Scientist: An arginine in a loop of our target, nicotinamide-nucleotide adenylyltransferase 1 from Sulfolobales, meets neighboring glutamates on a 63-residue minibinder.

The target is: MRALFPGRFQPFHLGHLQVVKWLLDRYEELIIMIGSGQESHSPYNPFTAGERLVMVKESLAETGIDLRKVVIFPVMESFTSKNWIRIVEMYSPHFDVIISGNPLVYTVAKEAGYMVERVPMFNRDIYNATRIRKLIMENDLKWMECVPKSVSQFIRDIKGDERIRDVTKNDYTED

The starting binder is: SYEDLEGAMTDEEYKELAKLLDKFSPEESSKLEELWDDYDWSGKAKAYKKYKTFARKLARKYR

Backbone model:
């Protein structure tokens, strides 16, 4: 069986990695779908789809996951949009189940005839994208403990911490 | 259908919201996704309240 795991991955973090490991113990293959692939350089979406793809790929490689079991691709649509499943079906390999706890993903996916499965929560308060970006904004290096080593290195290599500070600083609806 | 004691969003509310998804801005969609993730990862009632409040705001805005 093949599972579809949608997310924005802004950034890919250790919680996401734990979900991927859990899924690969249960499913033969995994599709990691990067949602909102057209969005970048904004407060909720600082990283491009390609940058997020590198984060996922490098994190799985450093963990020793067999990448032949994983397909990674962006979708130029929110995964809570009305049409995202139809768009995915146009170019994705076949998948049997969608992995999400999001009730809007559930609603849209059930209408399209897909099974939806929720995974166990893993170290939740530490590993969420909102907290990670906040730590970066505060120049608190604890953010590096929340992401795979390859992800922290990549973010520093592209000056992604500076980008996050710049895009949040320029938000007209700042606080 | 029943509204639970904590005022959780109902299946009908999610169906109504799903009809409005194409009207949301990219920022609104991203924020709604992230507020759910904050609740989903933490299990905290305060995080769920933030999600519910914003979801209902979007429903009123685009209804």
């Amino acid at each position: 069986m093949r599972a579809l795991f949608p997310g924005r991955f802004q950034p890919f973090h250790l919680g996401h990695l734990q979900v991927v490991k859990w899924l690969l113990d249960r499913y033969e293959e995994l599709i990691i779908m990067i949602g909102s692939g057209q969005e970048s350089h904004s407060p909720y979406n600082p990283f491009t789809a390609g940058e997020r793809l590198v984060m996922v790929k490098e994190s799985l490689a450093e963990t020793g996951i067999d990448l032949r079991k994983v397909v990674i691709f962006p979708v130029m649509e929110s995964f809570t949009s009305k049409n995202w499943i139809r768009i995915v079906e146009m170019y994705s390999p076949h998948f049997d189940v969608i992995i999400s706890g999001n009730p809007l993903v559930y609603t849209v996916a059930k209408e399209a005839g897909y099974m939806v499965e929720r995974v166990p929560m893993f170290n939740r308060d530490i590993y969420n994208a909102t907290r990670i970006r906040k730590l970066i904004m505060e120049n608190d290096l604890k953010w590096m403990e929340c992401v795979p080593k390859s992800v922290s290195q990549f973010i520093r290599d592209i000056k992604g911490d500076e980008r996050i500070r710049d895009v949040t600083k320029n938000d007209y609806t700042e606080d | 259908s029943y509204e639970d004691l904590e005022g959780a969003m109902t299946d009908e509310e999610y169906k109504e919201l799903a009809k409005l998804l194409d009207k949301f801005s990219p920022e609104e969609s991203s924020k709604l996704e992230e507020l759910w993730d904050d609740y989903d990862w933490s299990g905290k009632a305060k995080a769920y309240k933030k999600y519910k409040t914003f979801a209902r705001k979007l429903a009123r805005k685009y209804r």

Colleague: All the structures and outcomes we discuss are computed, not measured. Each design makes substitutions in the best binder so far, the parent.

Scientist: What does E33I/S42F do? Binder Glu33 forms a salt bridge with target Arg8 and hydrogen-bonds to Ser78 and Thr80, while binder Ser42 only grazes the target.

Colleague: Predicted affinity falls. Ile33 rests on target Phe79 and Thr80 without those polar bonds, and Phe42 meets Arg124, Asp125 and Asn128. Either change could be responsible.

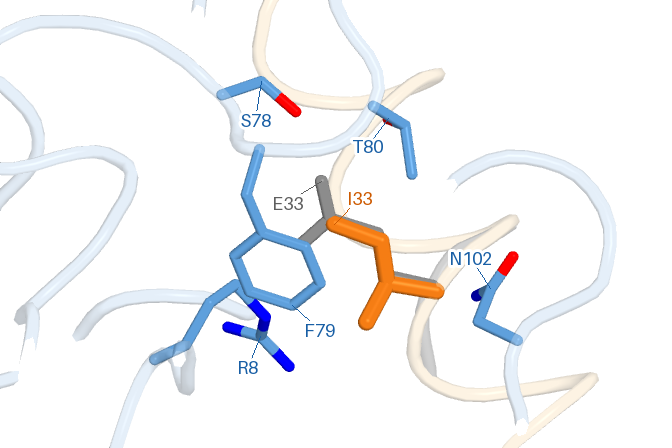
E33I is shown near Arg8, Ser78 and Thr80, with the old side chain gray, the new one orange and target residues blue. Throughout, dashed lines are the polar contacts of just the one model drawn; some don't hold up in repeat predictions, and the text doesn't count them.

Scientist: And L17R/E34R? Leu17 touches target Leu104, and Glu34 pairs with target Arg8 and Arg133.

Colleague: The modelled interaction gets much weaker. The binder shifts, Arg17 hydrogen-bonds to target Pro103 and Thr107, and Arg34 loses the salt bridges. Charge reversal, the lost leucine contact or both may contribute.

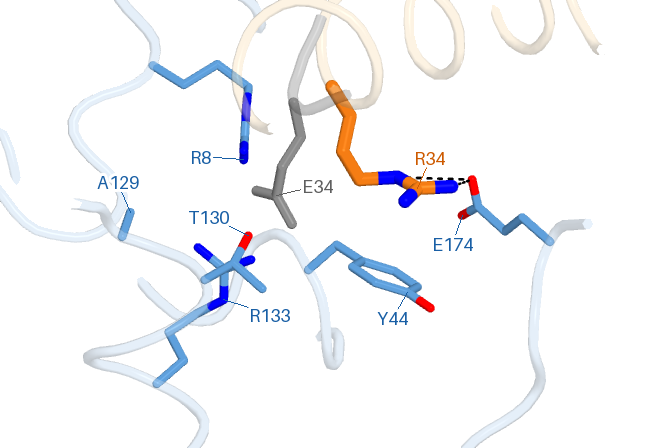
E34R is shown with target Arg8, Tyr44 and Arg133.

Scientist: What about D38S/S42E? Asp38 hydrogen-bonds to target Thr130, and Ser42 lies near target Asp125.

Colleague: This is a far poorer predicted binder. Ser38 touches Thr130 without the bond, and Glu42 finds no lasting partner, perhaps because Asp125 repels it.

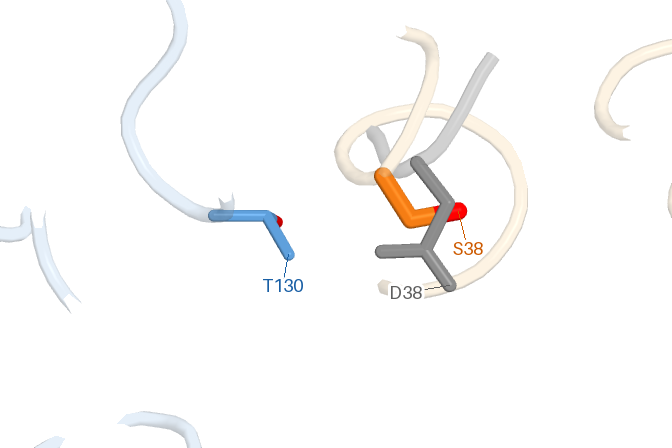
D38S is shown beside target Thr130, with the old binder laid onto the new pose.

Scientist: How does E34W/D40Q fare? It replaces acids paired with target arginines: Glu34 with Arg8 and Arg133, Asp40 with Arg118.

Colleague: Predicted affinity is about unchanged. Trp34 lies against target Arg8 and Tyr44, while Gln40 touches Met121 and bonds through its backbone to Arg124. These contacts may offset the lost salt bridges.

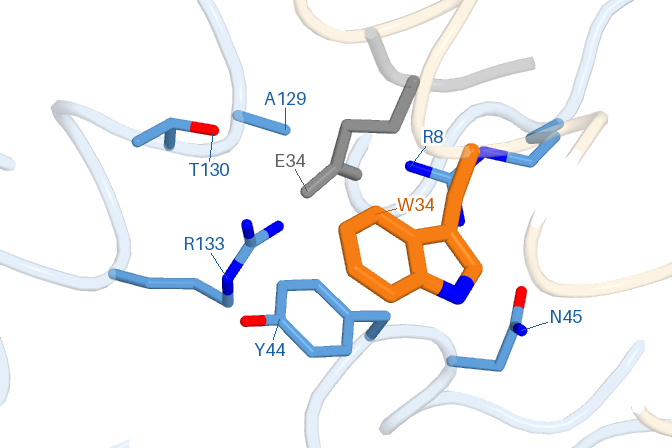
E34W is shown among target Arg8, Tyr44 and Arg133.

Scientist: In the first helix, Ala18 brushes target Leu104 and Thr107, and Leu21 rests on Thr80 and Ser81. What comes of A18E/L21H?

Colleague: The modelled interaction stays much the same. His21 keeps those contacts and hydrogen-bonds to Thr80. Glu18 reaches Thr107 but nears target Glu111, so repulsion may cancel any gain.

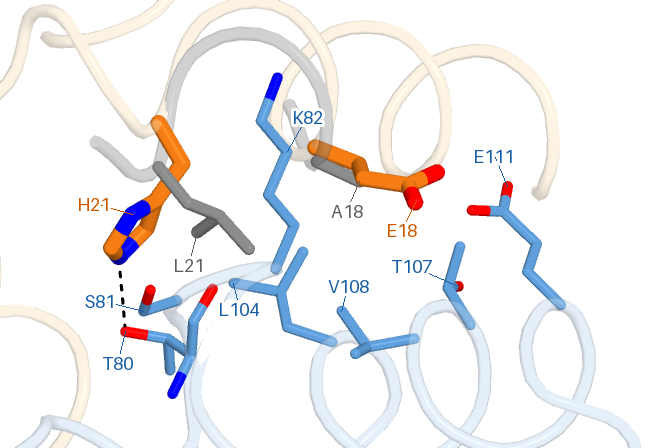
L21H and A18E are shown with target Thr80, Thr107 and Glu111.

Scientist: Suppose E33I/D38S come together, replacing the acids bonded to target Arg8 and Thr130?

Colleague: The pair is computed to be roughly neutral. Ile33 touches target Arg8 and Thr80, and the Ser38 backbone bonds to Asn128. Binder Asp37 now pairs with Arg8, possibly compensating. This points toward the Ser42 substitutions as the earlier liabilities.

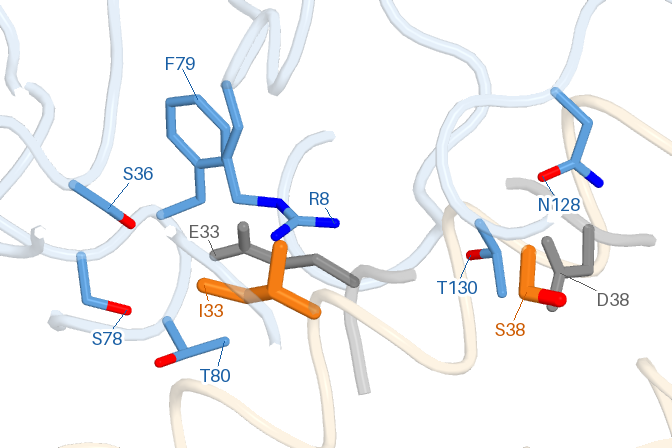
E33I and D38S are shown with target Arg8, Thr80, Asn128 and Thr130.

Scientist: And S30W/D40W? Ser30 touches target Arg8 and Tyr44 and hydrogen-bonds to Asn45, while Asp40 pairs with Arg118.

Colleague: Predicted affinity hardly moves. Trp30 meets target Glu39 and Tyr44, and Trp40 covers target Gly101 and Val119 through Met121. Added packing may balance the lost polar bonds.

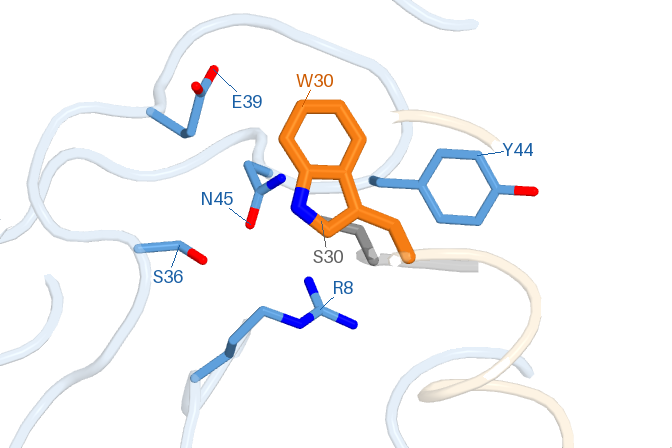
S30W is shown near target Glu39, Tyr44 and Asn45.

Scientist: What happens with D38P/W41Y? Asp38 bonds to target Thr130, and Trp41 sits against target His13, Gly15 and Arg124.

Colleague: It is predicted to destabilize the complex greatly. Tyr41 retains only Arg124, and Pro38 touches target Asn128. Proline may distort the helix, while the smaller ring probably covers less surface.

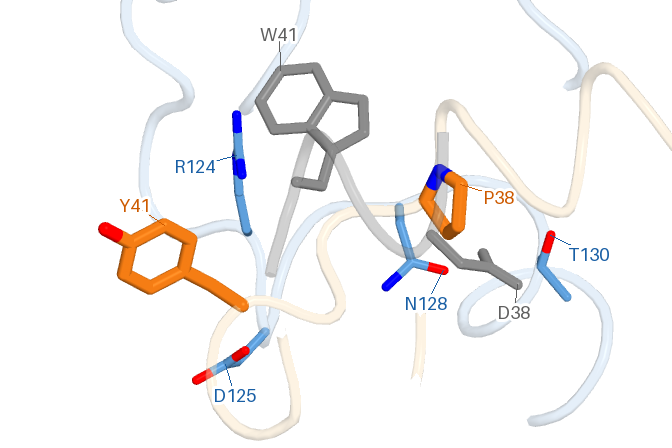
W41Y and D38P are shown with target Arg124, Asn128 and Thr130, with the old binder laid onto the new pose.

Scientist: Then S29D/W41Y? It changes the same tryptophan along with Ser29, which skims target Ser78 and Thr80.

Colleague: Predicted affinity falls. Asp29 touches Ser78, and Tyr41 reaches target His13, Gly15, His16 and Val19. Tyrosine may fill that pocket less well, though the contacts alone don't explain the loss.

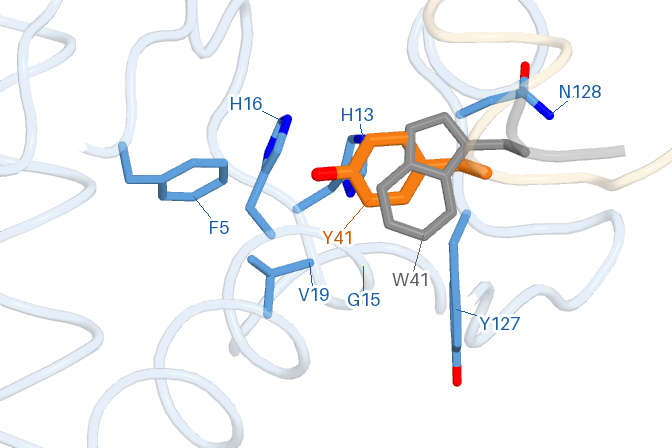
W41Y is shown with target His13, Gly15, His16 and Val19.

Scientist: How about L17I/W36S? Leu17 touches target Leu104, while Trp36 lies along target Gly101, Asn102 and Pro103, bonding to the Gly101 backbone.

Colleague: That is computed to be strongly unfavorable. Ile17 loses steady contact, while Ser36 bonds to Asn102 and touches Pro103 and Leu104. Serine probably cannot replace the broad indole surface, but neither substitution is isolated.

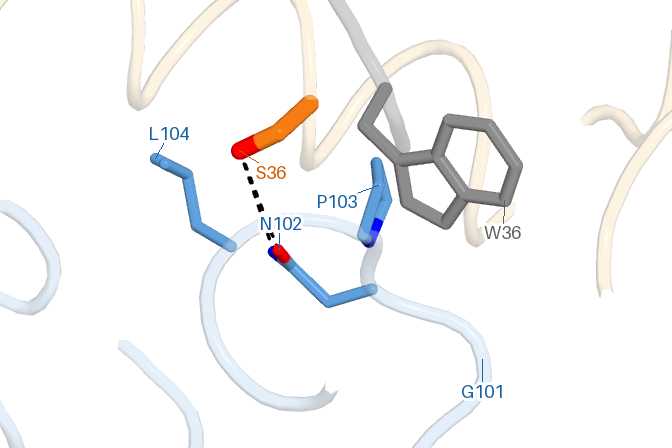
W36S is shown against target Gly101 through Leu104.

Scientist: And E33N/K44N? Glu33 pairs with target Arg8, and Lys44, in a binder loop, with target Asp125.

Colleague: The modelled interaction gets weaker. Asn33 touches only target Thr80, and Asn44 has no stable partner. Binder Asp37 picks up Arg8, as in the neutral E33I/D38S design, so losing the lysine may be the greater cost.

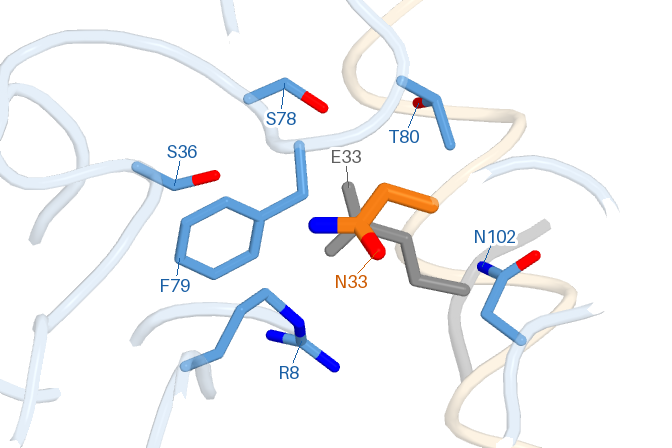
E33N is shown with target Arg8, Ser78 and Thr80.

Scientist: What of S1G/A18V? Ser1 makes no lasting contact, and Ala18 only just reaches target Leu104 and Thr107.

Colleague: Predicted affinity rises, and this design becomes the parent. Val18 packs against target Thr107 and Val108, while Gly1 stays unengaged. A slightly larger nonpolar side chain plausibly fits that target helix better, though the glycine could contribute.

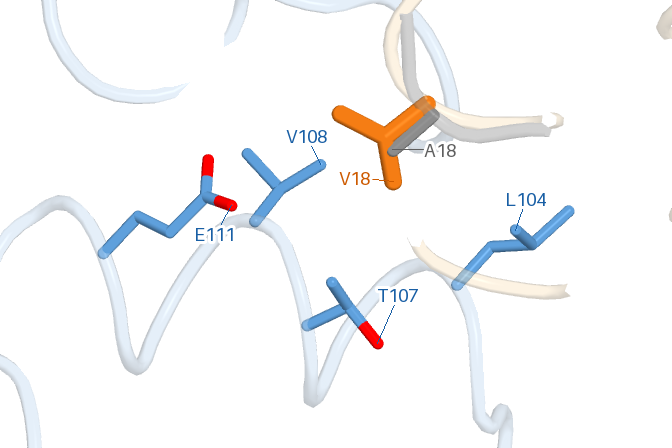
A18V is shown beside target Leu104, Thr107 and Val108.

Scientist: On that parent, what does Y14N/E34R do? Tyr14 rests on target Pro103 and Leu104, and Glu34 pairs with Arg8 and Arg133.

Colleague: It is about as good a predicted binder. Asn14 keeps the tyrosine's partners, and Arg34 touches target Arg8 and Tyr44 without salt bridges. A new bridge from binder Glu3 to target Arg118 may compensate. The large L17R/E34R loss may therefore owe more to Arg17.

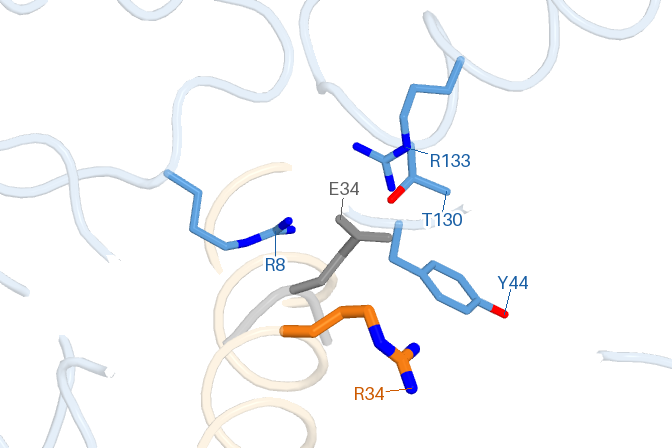
E34R is shown near target Arg8, Tyr44, Thr130 and Arg133.

Scientist: And K31P/W41Y? Lys31 touches target Tyr44, and in this parent Trp41 contacts target His13, Gly15, His16, Val19 and Met121.

Colleague: This is predicted to destabilize the complex. Pro31 keeps Tyr44, while Tyr41 trades Met121 for target Tyr127 and gains backbone hydrogen bonds. Binder Glu33 loses its bridge to Arg8. Helix strain or the ring change could be the cause.

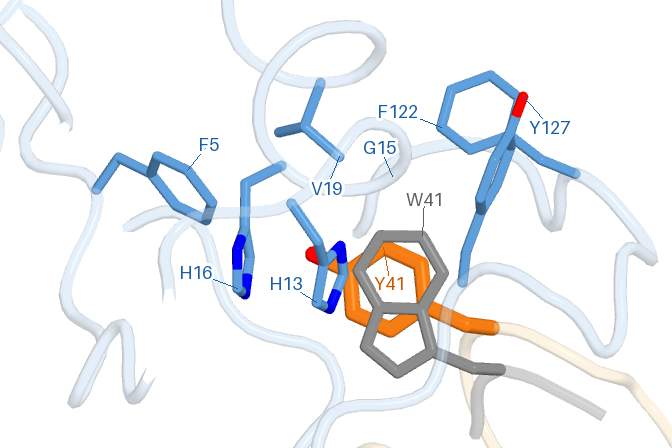
W41Y is shown among target His13, His16, Val19 and Tyr127.

Scientist: What if those same residues, facing target Tyr44 and the His13 pocket, change as K31Y/W41Y?

Colleague: The result is a poorer predicted binder. Tyr31 still touches Tyr44, while Tyr41 exchanges target Val19 and Met121 for Tyr127 and Asn128. Every design with W41Y loses ground, suggesting the pocket prefers tryptophan, although that substitution never appears alone.

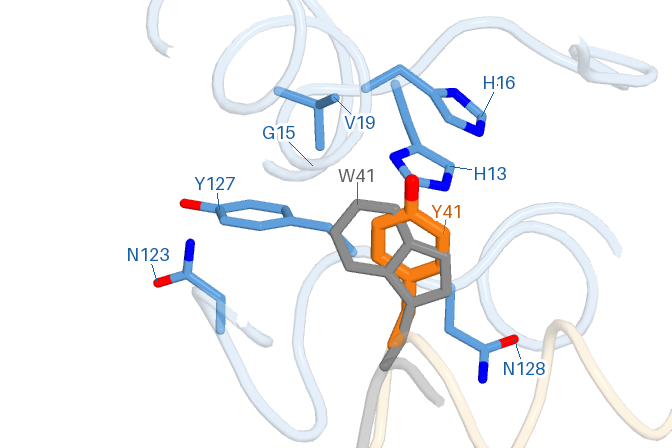
W41Y is shown with target His13, His16, Tyr127 and Asn128.

Scientist: How does P26K/S42I turn out? Pro26 leans on target Glu39, and Ser42 grazes target Asp125.

Colleague: Predicted affinity falls sharply. Lys26 scarcely reaches Glu39, Ile42 meets target Asn128, and binder Ser30 loses its bond to target Asn45. Position 42 may again be intolerant of a larger side chain, though removing the proline could also matter.

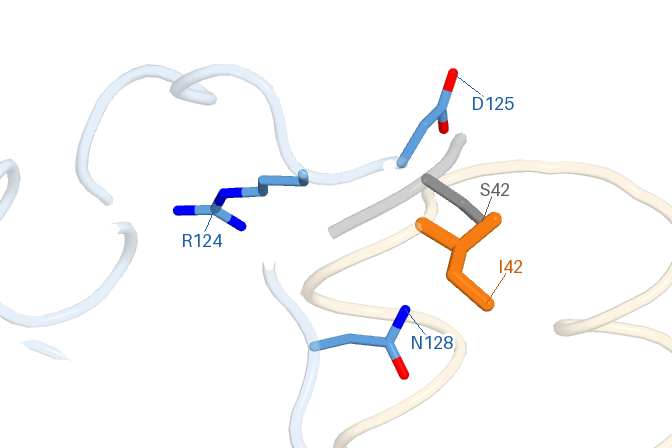
S42I is shown near target Arg124, Asp125 and Asn128.

Scientist: And D11P/K31E? Asp11, in the first helix, has no steady target contact, and Lys31 lies against target Tyr44.

Colleague: The modelled interaction gets stronger, so both substitutions are kept. Pro11 stays off the target, Glu31 still touches Tyr44, and binder Tyr2 and Glu3 engage target Pro103 and Arg118, respectively. Proline may steady the start of its helix, or glutamate may suit this arginine-rich site, but their own contacts don't settle it.

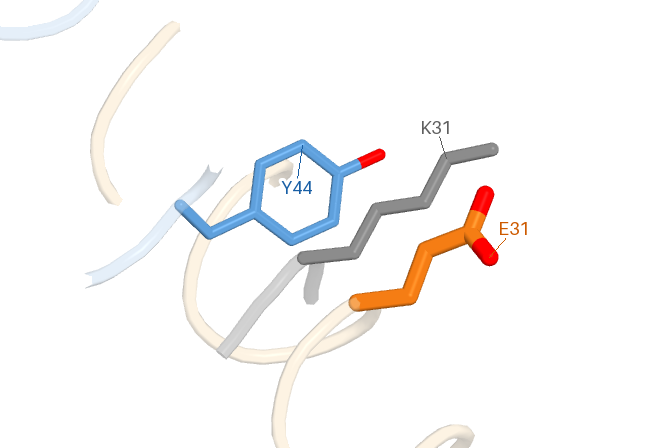
K31E is shown beside target Tyr44.

Scientist: Which design is best overall?

Colleague: The one carrying S1G/D11P/A18V/K31E. It is a far better predicted binder than the start, with a confidently modelled interface.

Its sequence is: GYEDLEGAMTPEEYKELVKLLDKFSPEESSELEELWDDYDWSGKAKAYKKYKTFARKLARKYR

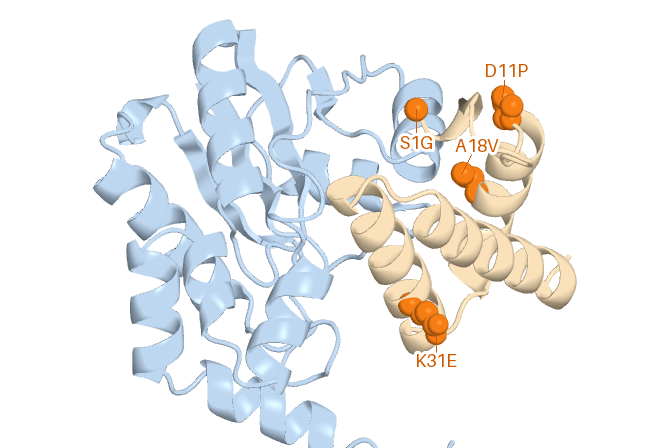
The whole final complex is shown with the target pale blue, the binder pale orange and side chains that differ from the start as orange spheres.

Scientist: So what does this target want from a binder?

Colleague: The predictions favor nonpolar packing from the first helix, with Leu17 on target Leu104 and Val18 on target Thr107 and Val108. From the second, they favor broad rings: Trp36 over target Gly101 through Pro103, and Trp41 in the pocket by target His13 and Val19.

Binder acids at 33, 34 and 37 surround target Arg8, although 33 and 34 can be replaced in some combinations. Binder Glu31 suits the spot by target Tyr44, and Lys44 complements target Asp125.

The predictions argue against enlarging binder Ser42, shrinking either tryptophan, replacing Leu17 or Lys44, or putting proline within the second helix. Because the substitutions come in pairs, each of these preferences remains an inference.